# A nanobody against a CBM-cenC domain-containing protein

The starting design was a 118-residue nanobody that sat on its target, a CBM-cenC domain-containing protein, mainly through CDR2 and CDR3.

Target sequence: MRLLTLFMAVLFMANSSFAKELFKDPSFKKFKDYWWVKPHNEYESYKPVIKKGVFSVTTKHTSESHYYGLVGPVDLREGKKYLLTFEMNCDGQGMVNICARTTKKESGKKGRNKNKAKTKNKLVTLGLAHKEKDLQSGWKKYTCEFTATENPNSDQVPSIKILIGEFQGTVEIRNMSLKENSGGDAGGKKGKVTVTDI

Starting nanobody: QVQLVETGGGLVQPGGSLKLSCAASGSDDGEYVRGWYRQAPGKQRELVATMIGKYVRNSEDSVKGRFTISRDNAKNTVYLQMNSLKPEDTAVYYCNAHDLDDPAESYWGQGTQVTVSS

Computed backbone of the complex, before any changes:
Amino acid sequence: MRLLTLFMAVLFMANSSFAKELFKDPSFKKFKDYWWVKPHNEYESYKPVIKKGVFSVTTKHTSESHYYGLVGPVDLREGKKYLLTFEMNCDGQGMVNICARTTKKESGKKGRNKNKAKTKNKLVTLGLAHKEKDLQSGWKKYTCEFTATENPNSDQVPSIKILIGEFQGTVEIRNMSLKENSGGDAGGKKGKVTVTDI
Amino acid sequence: QVQLVETGGGLVQPGGSLKLSCAASGSDDGEYVRGWYRQAPGKQRELVATMIGKYVRNSEDSVKGRFTISRDNAKNTVYLQMNSLKPEDTAVYYCNAHDLDDPAESYWGQGTQVTVSS
């Protein structure tokens, strides 16, 4: 057991060191090209700032929109295991949602109104859904292991999302990384998230 | 309300090149996923390439390396550079804009015909 555990830990670290970075802009050097803060129109007054590779936003009021946050498009393939890491500093109160999502178009109704068939969208979790409620100030490292589930609509772009709409205060995020994690343990349907002090 | 206008289609010989343009008018261009789709006669419309900002996603291996999506933010215009064209690339090409989080809010151009034949 101890020898096997050490062997697995060494293999995991070696694989992580050689795995290709899947984010196109992990250090926020070209933020407007590869990252979004959504929903844009509802929260423009918050005015997120990127400075020296750190994404920062401060809210003065509790937002009721749990969809507000940092969005990073990335191609997640069904059945592949991933390791997401980032550092975050939360000074305030509330909850942060760390997830991988896409949108599924629901088929129109079978007996559709011939002129009114509308596609409805449904949010689909892609194997990572973590609500962090034990937020303390200071930089922490978030290590998220997950297996991507089926993307039911190939026209939609999967995304990593760090949603902060239910947090009041200042959130800072840096050092995003996403890599394949073929040797890792992905946890259950919501992934496994470990938070460590830096 | 976004309006999209495609230009640049036409008749070309196999092995040739075309560059399609999709100009957008109306509000916000940075919040939308912009894409090119094509529909050959008797077939379903299929995704060719999408981008948001500079993130690019190609959905077809058969166009990979031959077709390149790009954008000019100052002109609010998205392009599709098509090289090494084959007869099977013959289709009506449509551009699309939709919200990253709400793809039901989506806008289509009228389409531009691309015909590849000798």
């Amino acid at each position: 057991m101890r020898l096997l555990t050490l062997f697995m830990a060494v293999l995991f670290m070696a694989n992580s060191s050689f795995a290709k970075e899947l984010f196109k802009d992990p250090s926020f050097k070209k933020f407007k090209d590869y990252w979004w803060v959504k929903p844009h129109n509802e929260y423009e007054s918050y005015k997120p700032v990127i400075k020296k590779g750190v994404f920062s936003v401060t809210t003065k009021h509790t937002s009721e929109s749990h969809y507000y946050g940092l969005v990073g498009p990335v191609d997640l393939r069904e059945g592949k295991k991933y390791l997401l890491t980032f550092e975050m500093n939360c000074d305030g109160q509330g909850m942060v949602n760390i997830c991988a999502r896409t949108t599924k178009k629901e088929s129109g109704k079978k007996g559709r109104n011939k002129n009114k068939a509308k596609t409805k969208n449904k949010l689909v979790t892609l194997g990572l859904a973590h609500k962090e409620k034990d937020l303390q100030s200071g930089w922490k490292k978030y290590t998220c292991e997950f297996t991507a589930t089926e993307n039911p609509n190939s026209d939609q772009v999967p995304s990593i999302k760090i949603l902060i709409g239910e947090f009041q205060g200042t959130v800072e995020i840096r050092n995003m990384s996403l890599k394949e994690n073929s040797g890792g343990d992905a946890g259950g349907k919501k992934g496994k998230v470990t938070v460590t002090d830096i | 309300q976004v309006q999209l206008v495609e230009t640049g289609g036409g008749l070309v010989q196999p092995g040739g090149s075309l560059k399609l343009s999709c100009a957008a008018s109306g509000s916000d261009d940075g919040e939308y996923v912009r894409g090119w789709y094509r529909q050959a006669p008797g077939k379903q419309r299929e995704l060719v390439a999408t981008m948001i900002g500079k993130y690019v996603r190609n959905s077809e291996d058969s166009v990979k390396g031959r077709f390149t999506i790009s954008r000019d933010n100052a002109k609010n215009t998205v392009y599709l550079q098509m090289n090494s064209l084959k007869p099977e690339d013959t289709a009506v090409y449509y551009c699309n804009a939709h919200d990253l989080d709400d793809p039901a809010e989506s806008y289509w151009g009228q389409g531009t015909q691309v015909t590849v034949s000798s």

All structures and binding outcomes here were computed, not measured. Numbering runs sequentially along each chain, without an antibody scheme.

In CDR2, I52 lay against the target's W36 and P73, Y55 rested beside it, and R57 paired with target D75. The binder's E31 and D99 formed salt bridges with target K38, and its D101 with target K161.

## The CDR3 edge and the CDR2 turn

The binder carrying A104->H was predicted to bind about as well as the starting design, which remained the running best. The alanine had no steady partner, whereas the histidine leaned on target A117 and hydrogen-bonded to its backbone. Binder I52 meanwhile lost touch with target P73, perhaps offsetting that gain.

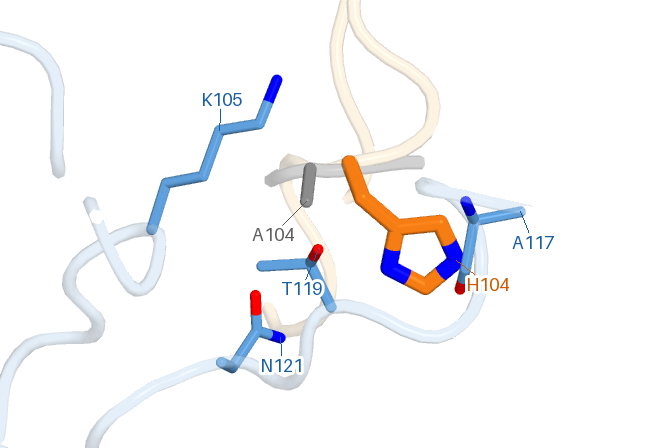
A104->H near target K105, A117, T119 and N121, with the old side chain gray, the new one orange and target residues blue. Throughout, dashed lines are the polar contacts of just the one model drawn; the text goes by what most predictions agree on, which may be fewer bonds.

K54->R was likely detrimental to binding and was dropped. The lysine had lain against target D33 and Y34, sharing a backbone hydrogen bond with D33. Arginine kept the charge, so its broader head may have been the difficulty, but the mutant could not be placed reliably enough to tell.

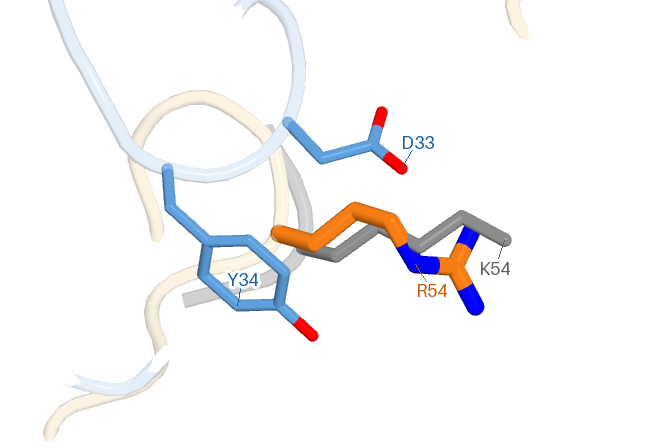
K54->R beside target D33 and Y34.

The form with G53->L and H98->Q was predicted to grip less tightly and was set aside. The glycine had only grazed target K32, D33 and W36, and the histidine target Q156. With no dependable model of the new complex, the contacts did not explain the loss.

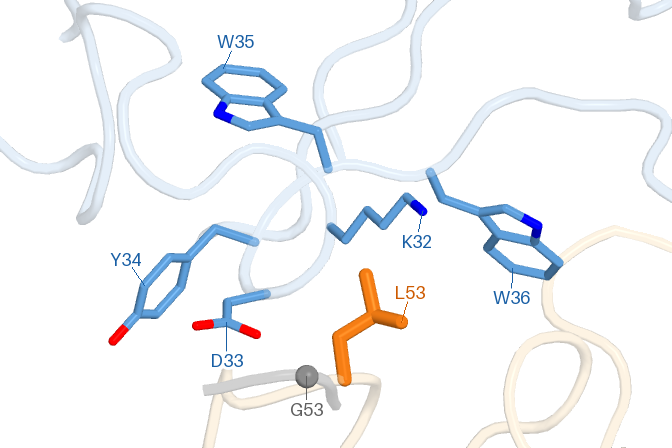
G53->L with target K32, D33, Y34, W35 and W36.

## CDR2 and the patch around target P73

Y55->F increased the predicted affinity and became the running best. The tyrosine had rested on target Y34, P73, V74 and V157 and hydrogen-bonded to the D75 backbone. Phenylalanine gave up that bond and lay against target P73, V74, D75 and V157, while the backbone of binder N58 gained a bond to target R77. Presumably this largely nonpolar patch did not repay the cost of stripping water from a hydroxyl.

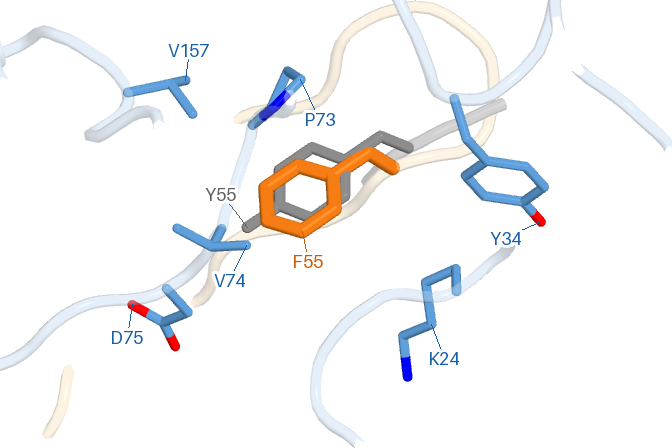
Y55->F among target Y34, P73, V74, D75 and V157.

The mutant carrying F55->Y and N58->R fell far short of the running best in predicted binding. It restored the hydroxyl and put a positive side chain where the binder's backbone had met target R77. Charge repulsion may have compounded the reversion, although no reliable pose emerged to show it.

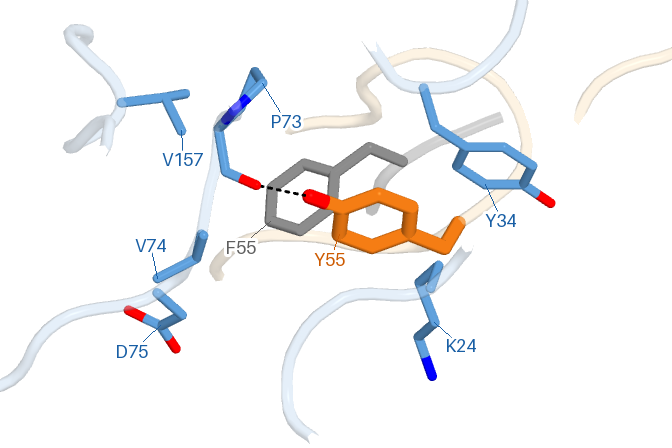
F55->Y with target P73, V74, D75 and V157.

R57->T with A104->D was likely very detrimental to binding. The arginine had touched target P158 and formed a salt bridge with D75, despite the like charge of target R77 nearby; the alanine's backbone had bonded to target N121. A short, neutral threonine could not replace that bridge, but the mutant's placement was uncertain and neither mutation was tested alone.

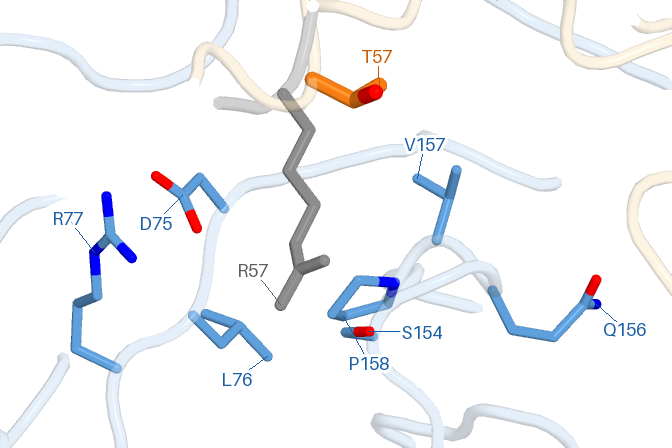
R57->T near target D75, R77 and P158.

The form with F55->Y and D101->N gripped less tightly in the model. The tyrosine regained its bond to the backbone of target D75, while binder N58 lost its bond to target R77. The asparagine stayed against target K38 but reduced the salt bridge with target K161 to a hydrogen bond. The reversion alone might have accounted for the decline.

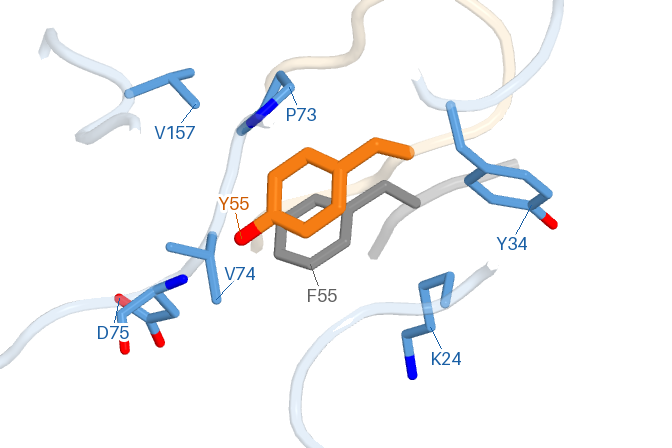
F55->Y beside target P73, V74, D75 and V157.

Together, F55->T and S59->T sharply decreased the predicted affinity and left no trustworthy pose. The serine had made no lasting contact, whereas the ring had spanned target P73, V74, D75 and V157. A small, polar threonine could hardly cover that surface, making binder position 55 the likelier cause.

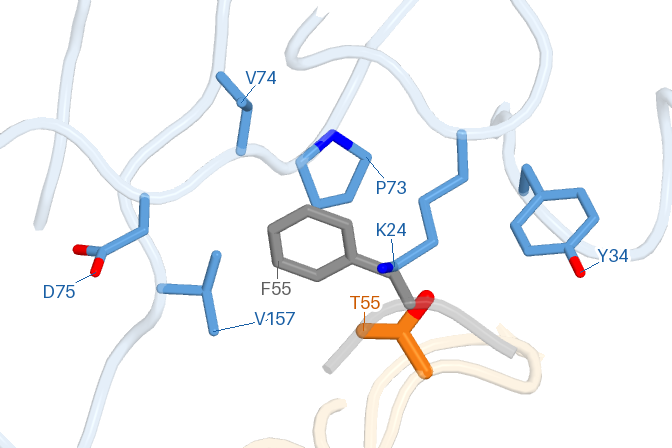
F55->T among target P73, V74, D75 and V157.

The binder carrying I52->V and L100->K was predicted to underperform the running best, still the Y55->F single mutant. The isoleucine had sat on target W36 and P73, and the leucine had brushed target V71, V157 and S159. A charge near those mostly nonpolar residues may have been costly, but the complex was too uncertain to apportion blame.

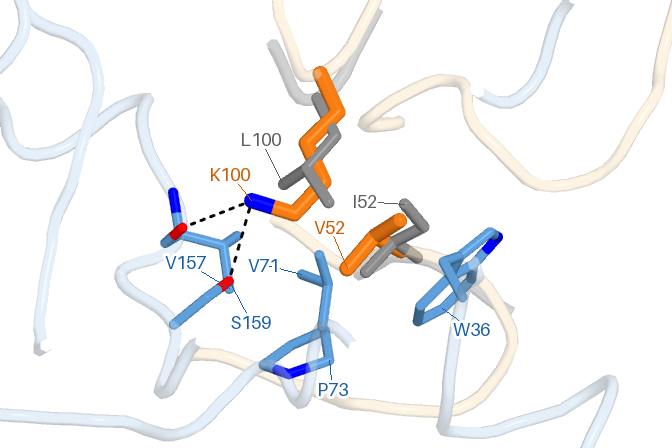
I52->V and L100->K with target W36, V71, P73, V157 and S159.

## The polar contacts of CDR3, alongside CDR2

D29->I with H98->Q was likely beneficial, and both were carried forward. Neither residue at binder position 29 held a steady contact. The glutamine kept the histidine's packing and hydrogen bond with target Q156 and added a bond to the backbone of target D155. That was a plausible source of the gain, though unproven, since H98->Q had also been part of a losing pair.

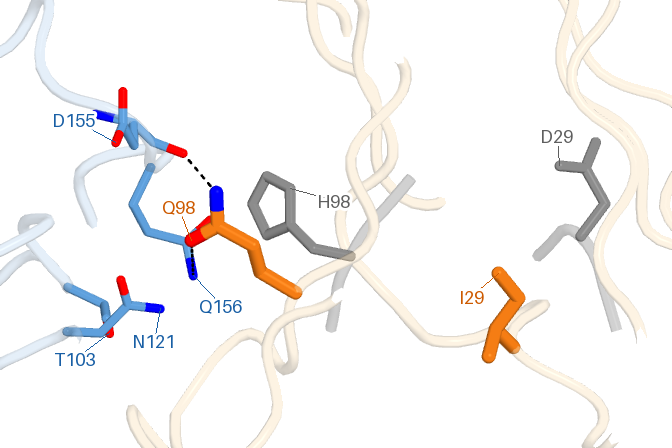
H98->Q and D29->I with target T103, N121, D155 and Q156.

The form with I52->L, F55->V and D101->G was predicted to grip far less tightly. Leucine preserved the contacts with target W36 and P73, but valine reached only target Y34 and P73, abandoning V74, D75 and V157. Glycine forfeited the salt bridge to target K161, and binder D99 lost its bridge to target K38. A new pairing of binder E105 with target K118 apparently could not make up for losses in both loops.

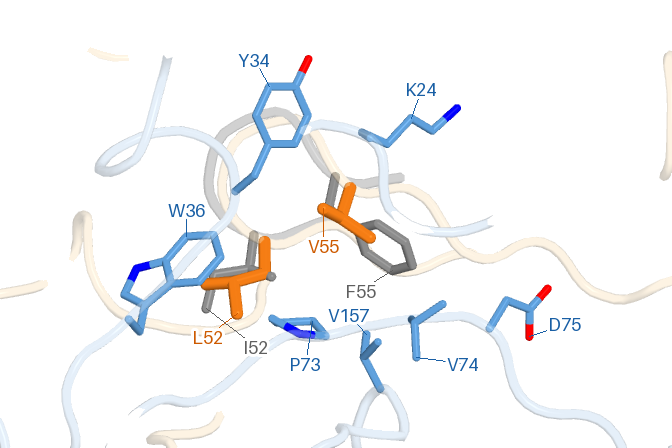
F55->V and I52->L near target Y34, W36, P73 and V157.

The combination of I52->V, G53->L and P103->D increased the computed affinity and became the running best. The pose shifted: valine kept target W36 and P73 and added V157, while leucine settled on target D33 and Y34, where glycine had offered little. The proline had lain along target N121, K122 and L123; aspartate kept its backbone bond to N121, touched target T103 and bridged both K38 and K161, taking over from binder D99 and D101.

An acid suited that pair of lysines, but no mutation could be credited alone. Both CDR2 mutations had appeared in losing mutants, so their partners probably mattered.

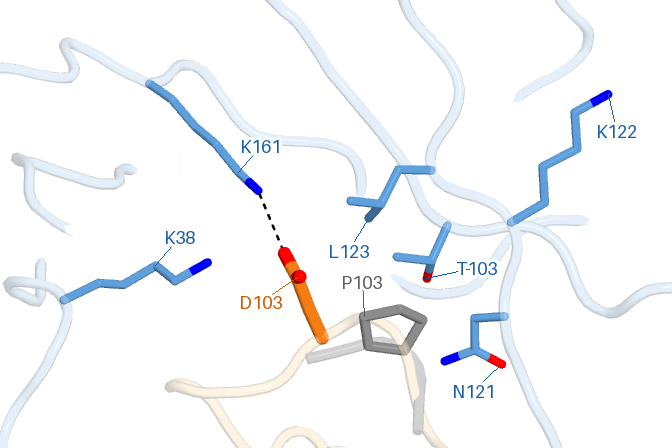
P103->D among target K38, T103, N121 and K161.

## Binder position 55 and the neighbouring loops

The mutant carrying V33->T and F55->M was predicted to bind far more weakly than the running best. Threonine lay against target Q156 just as valine had. Methionine kept target K24 and P73 and picked up Y34, but lost V74, D75 and V157, while binder R57 lost a bond to target N153. A flexible hydrophobic chain seemed a poor substitute for a flat ring.

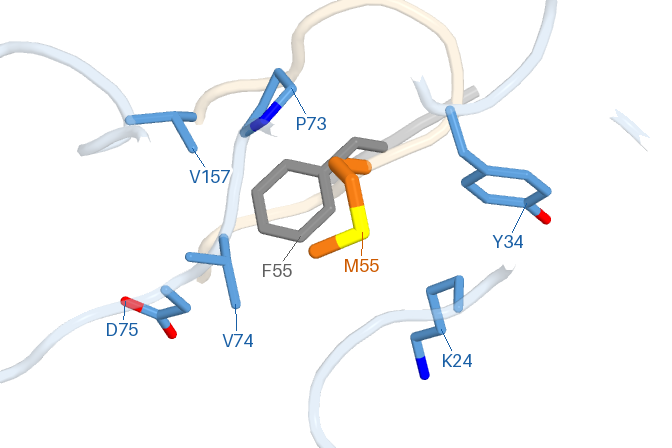
F55->M with target K24, Y34, P73, V74 and V157.

F55->Y with D101->P was likely very harmful to binding. Tyrosine kept most of the ring's contacts and again bonded to the backbone of target D75. The aspartate had rested on target P39 and H40, bonding to the latter's backbone; proline instead made a backbone bond to target T103. Binder D103 lost target K161 as its neighbour D102 engaged both lysines, suggesting that a rearranged CDR3 added to the hydroxyl's cost.

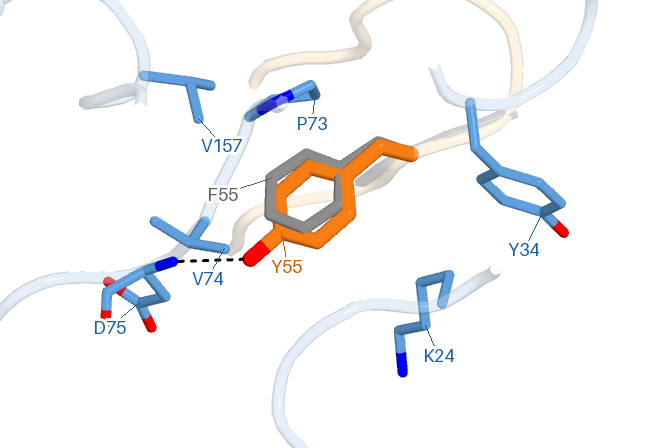
F55->Y near target K24, P73, V74, D75 and V157.

The F55->N form gripped far less tightly in the prediction. Where phenylalanine had covered target K24, P73, V74, D75 and V157, asparagine merely skimmed K24, Y34 and P73. The pose moved, and binder R57 lost its bonds to target P152 and N153, as did binder Q98 to target T103. This single mutation was the cleanest sign that the ring helped seat the wider interface.

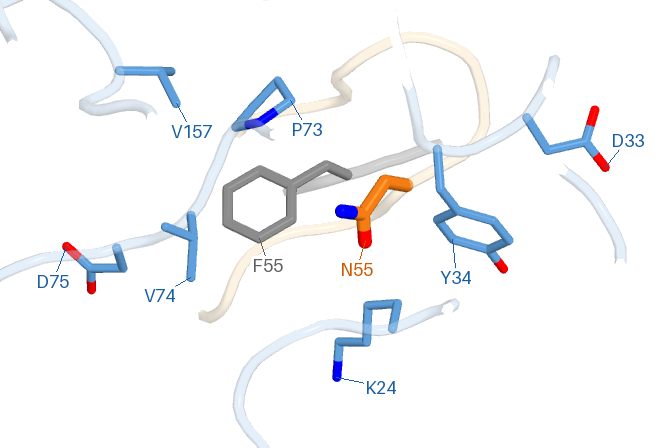
F55->N beside target K24, Y34, P73 and V157.

Combining V52->T, F55->R and N58->P greatly lowered the expected affinity, and no convincing pose was found. Threonine brought a hydroxyl to the position facing target W36, P73 and V157, arginine replaced the ring with a charge, and proline constrained the backbone that had bonded to target R77. Any of these could have hurt.

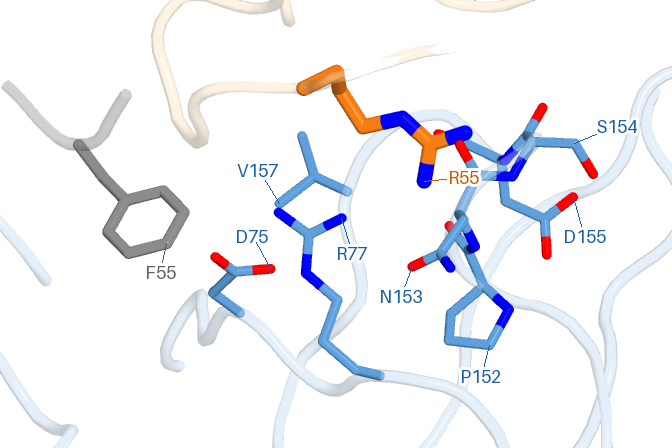
F55->R, laid onto the earlier design's pose, near target D75, R77, D155 and V157.

## The far end of CDR3

The binder carrying L100->S and S106->A was predicted to fall well behind the running best. The new serine stayed on target W36 and added a hydrogen bond to it. Alanine kept the backbone pairing with target T119 but, lacking a hydroxyl, lost the bond to target N121. Binder E31 and D101 also lost their bonds to target H40, and new salt bridges from binder D102 evidently did not compensate.

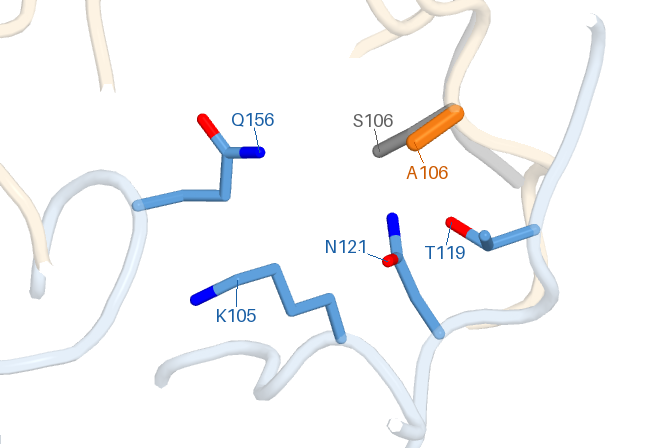
S106->A with target K105, T119, N121 and Q156.

R34->H with Y107->S was likely beneficial for binding, and both were kept. Histidine brushed target Q156, where arginine had had no steady contact, and serine only grazed target A117 and K118, where tyrosine had leaned on K118. The benefit may have been indirect: binder V33 gained a backbone bond to target Q156, and binder L53 reached target W35.

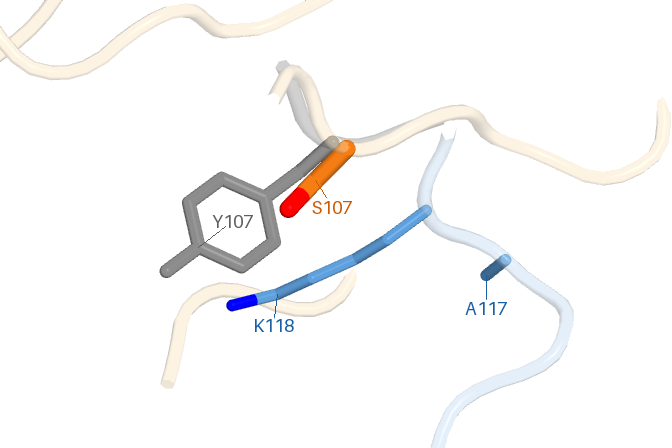
Y107->S beside target A117 and K118.

## The whole interface

That mutant was the best overall, with a confidently modelled interface and far better predicted binding than the start. It carried D29->I, R34->H, I52->V, G53->L, Y55->F, H98->Q, P103->D and Y107->S.

Final nanobody: QVQLVETGGGLVQPGGSLKLSCAASGSDIGEYVHGWYRQAPGKQRELVATMVLKFVRNSEDSVKGRFTISRDNAKNTVYLQMNSLKPEDTAVYYCNAQDLDDDAESSWGQGTQVTVSS

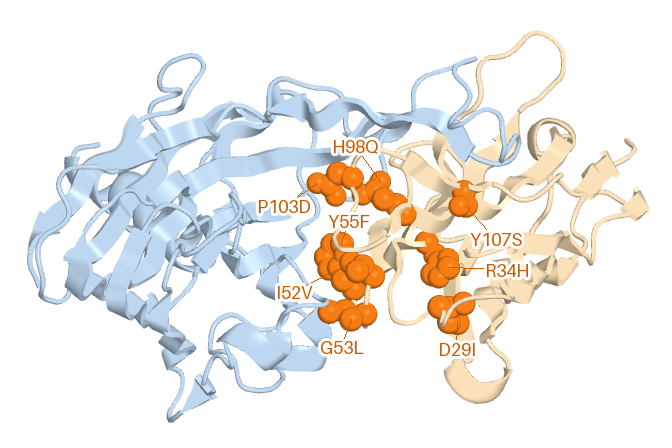
The final complex, with the target pale blue, the binder pale orange and side chains that differ from the start as orange spheres.

Above all, the predictions favored phenylalanine at binder position 55, over target P73, V74 and V157. Around it they favored aliphatic side chains at 52 and 53, lysine at 54 against target D33, and arginine at 57 facing target D75. In CDR3, where the evidence came from combined mutations, they favored glutamine at 98 for hydrogen bonding, leucine at 100 on target W36, aspartate at 101 beside target H40, aspartate at 103 between target K38 and K161, and serine at 106 toward target N121.

They disfavored tyrosine or any smaller, flexible or charged replacement tried at binder position 55, as well as arginine at 54. Less certainly, they also weighed against replacing the binder's R57, N58, L100, D101 or S106.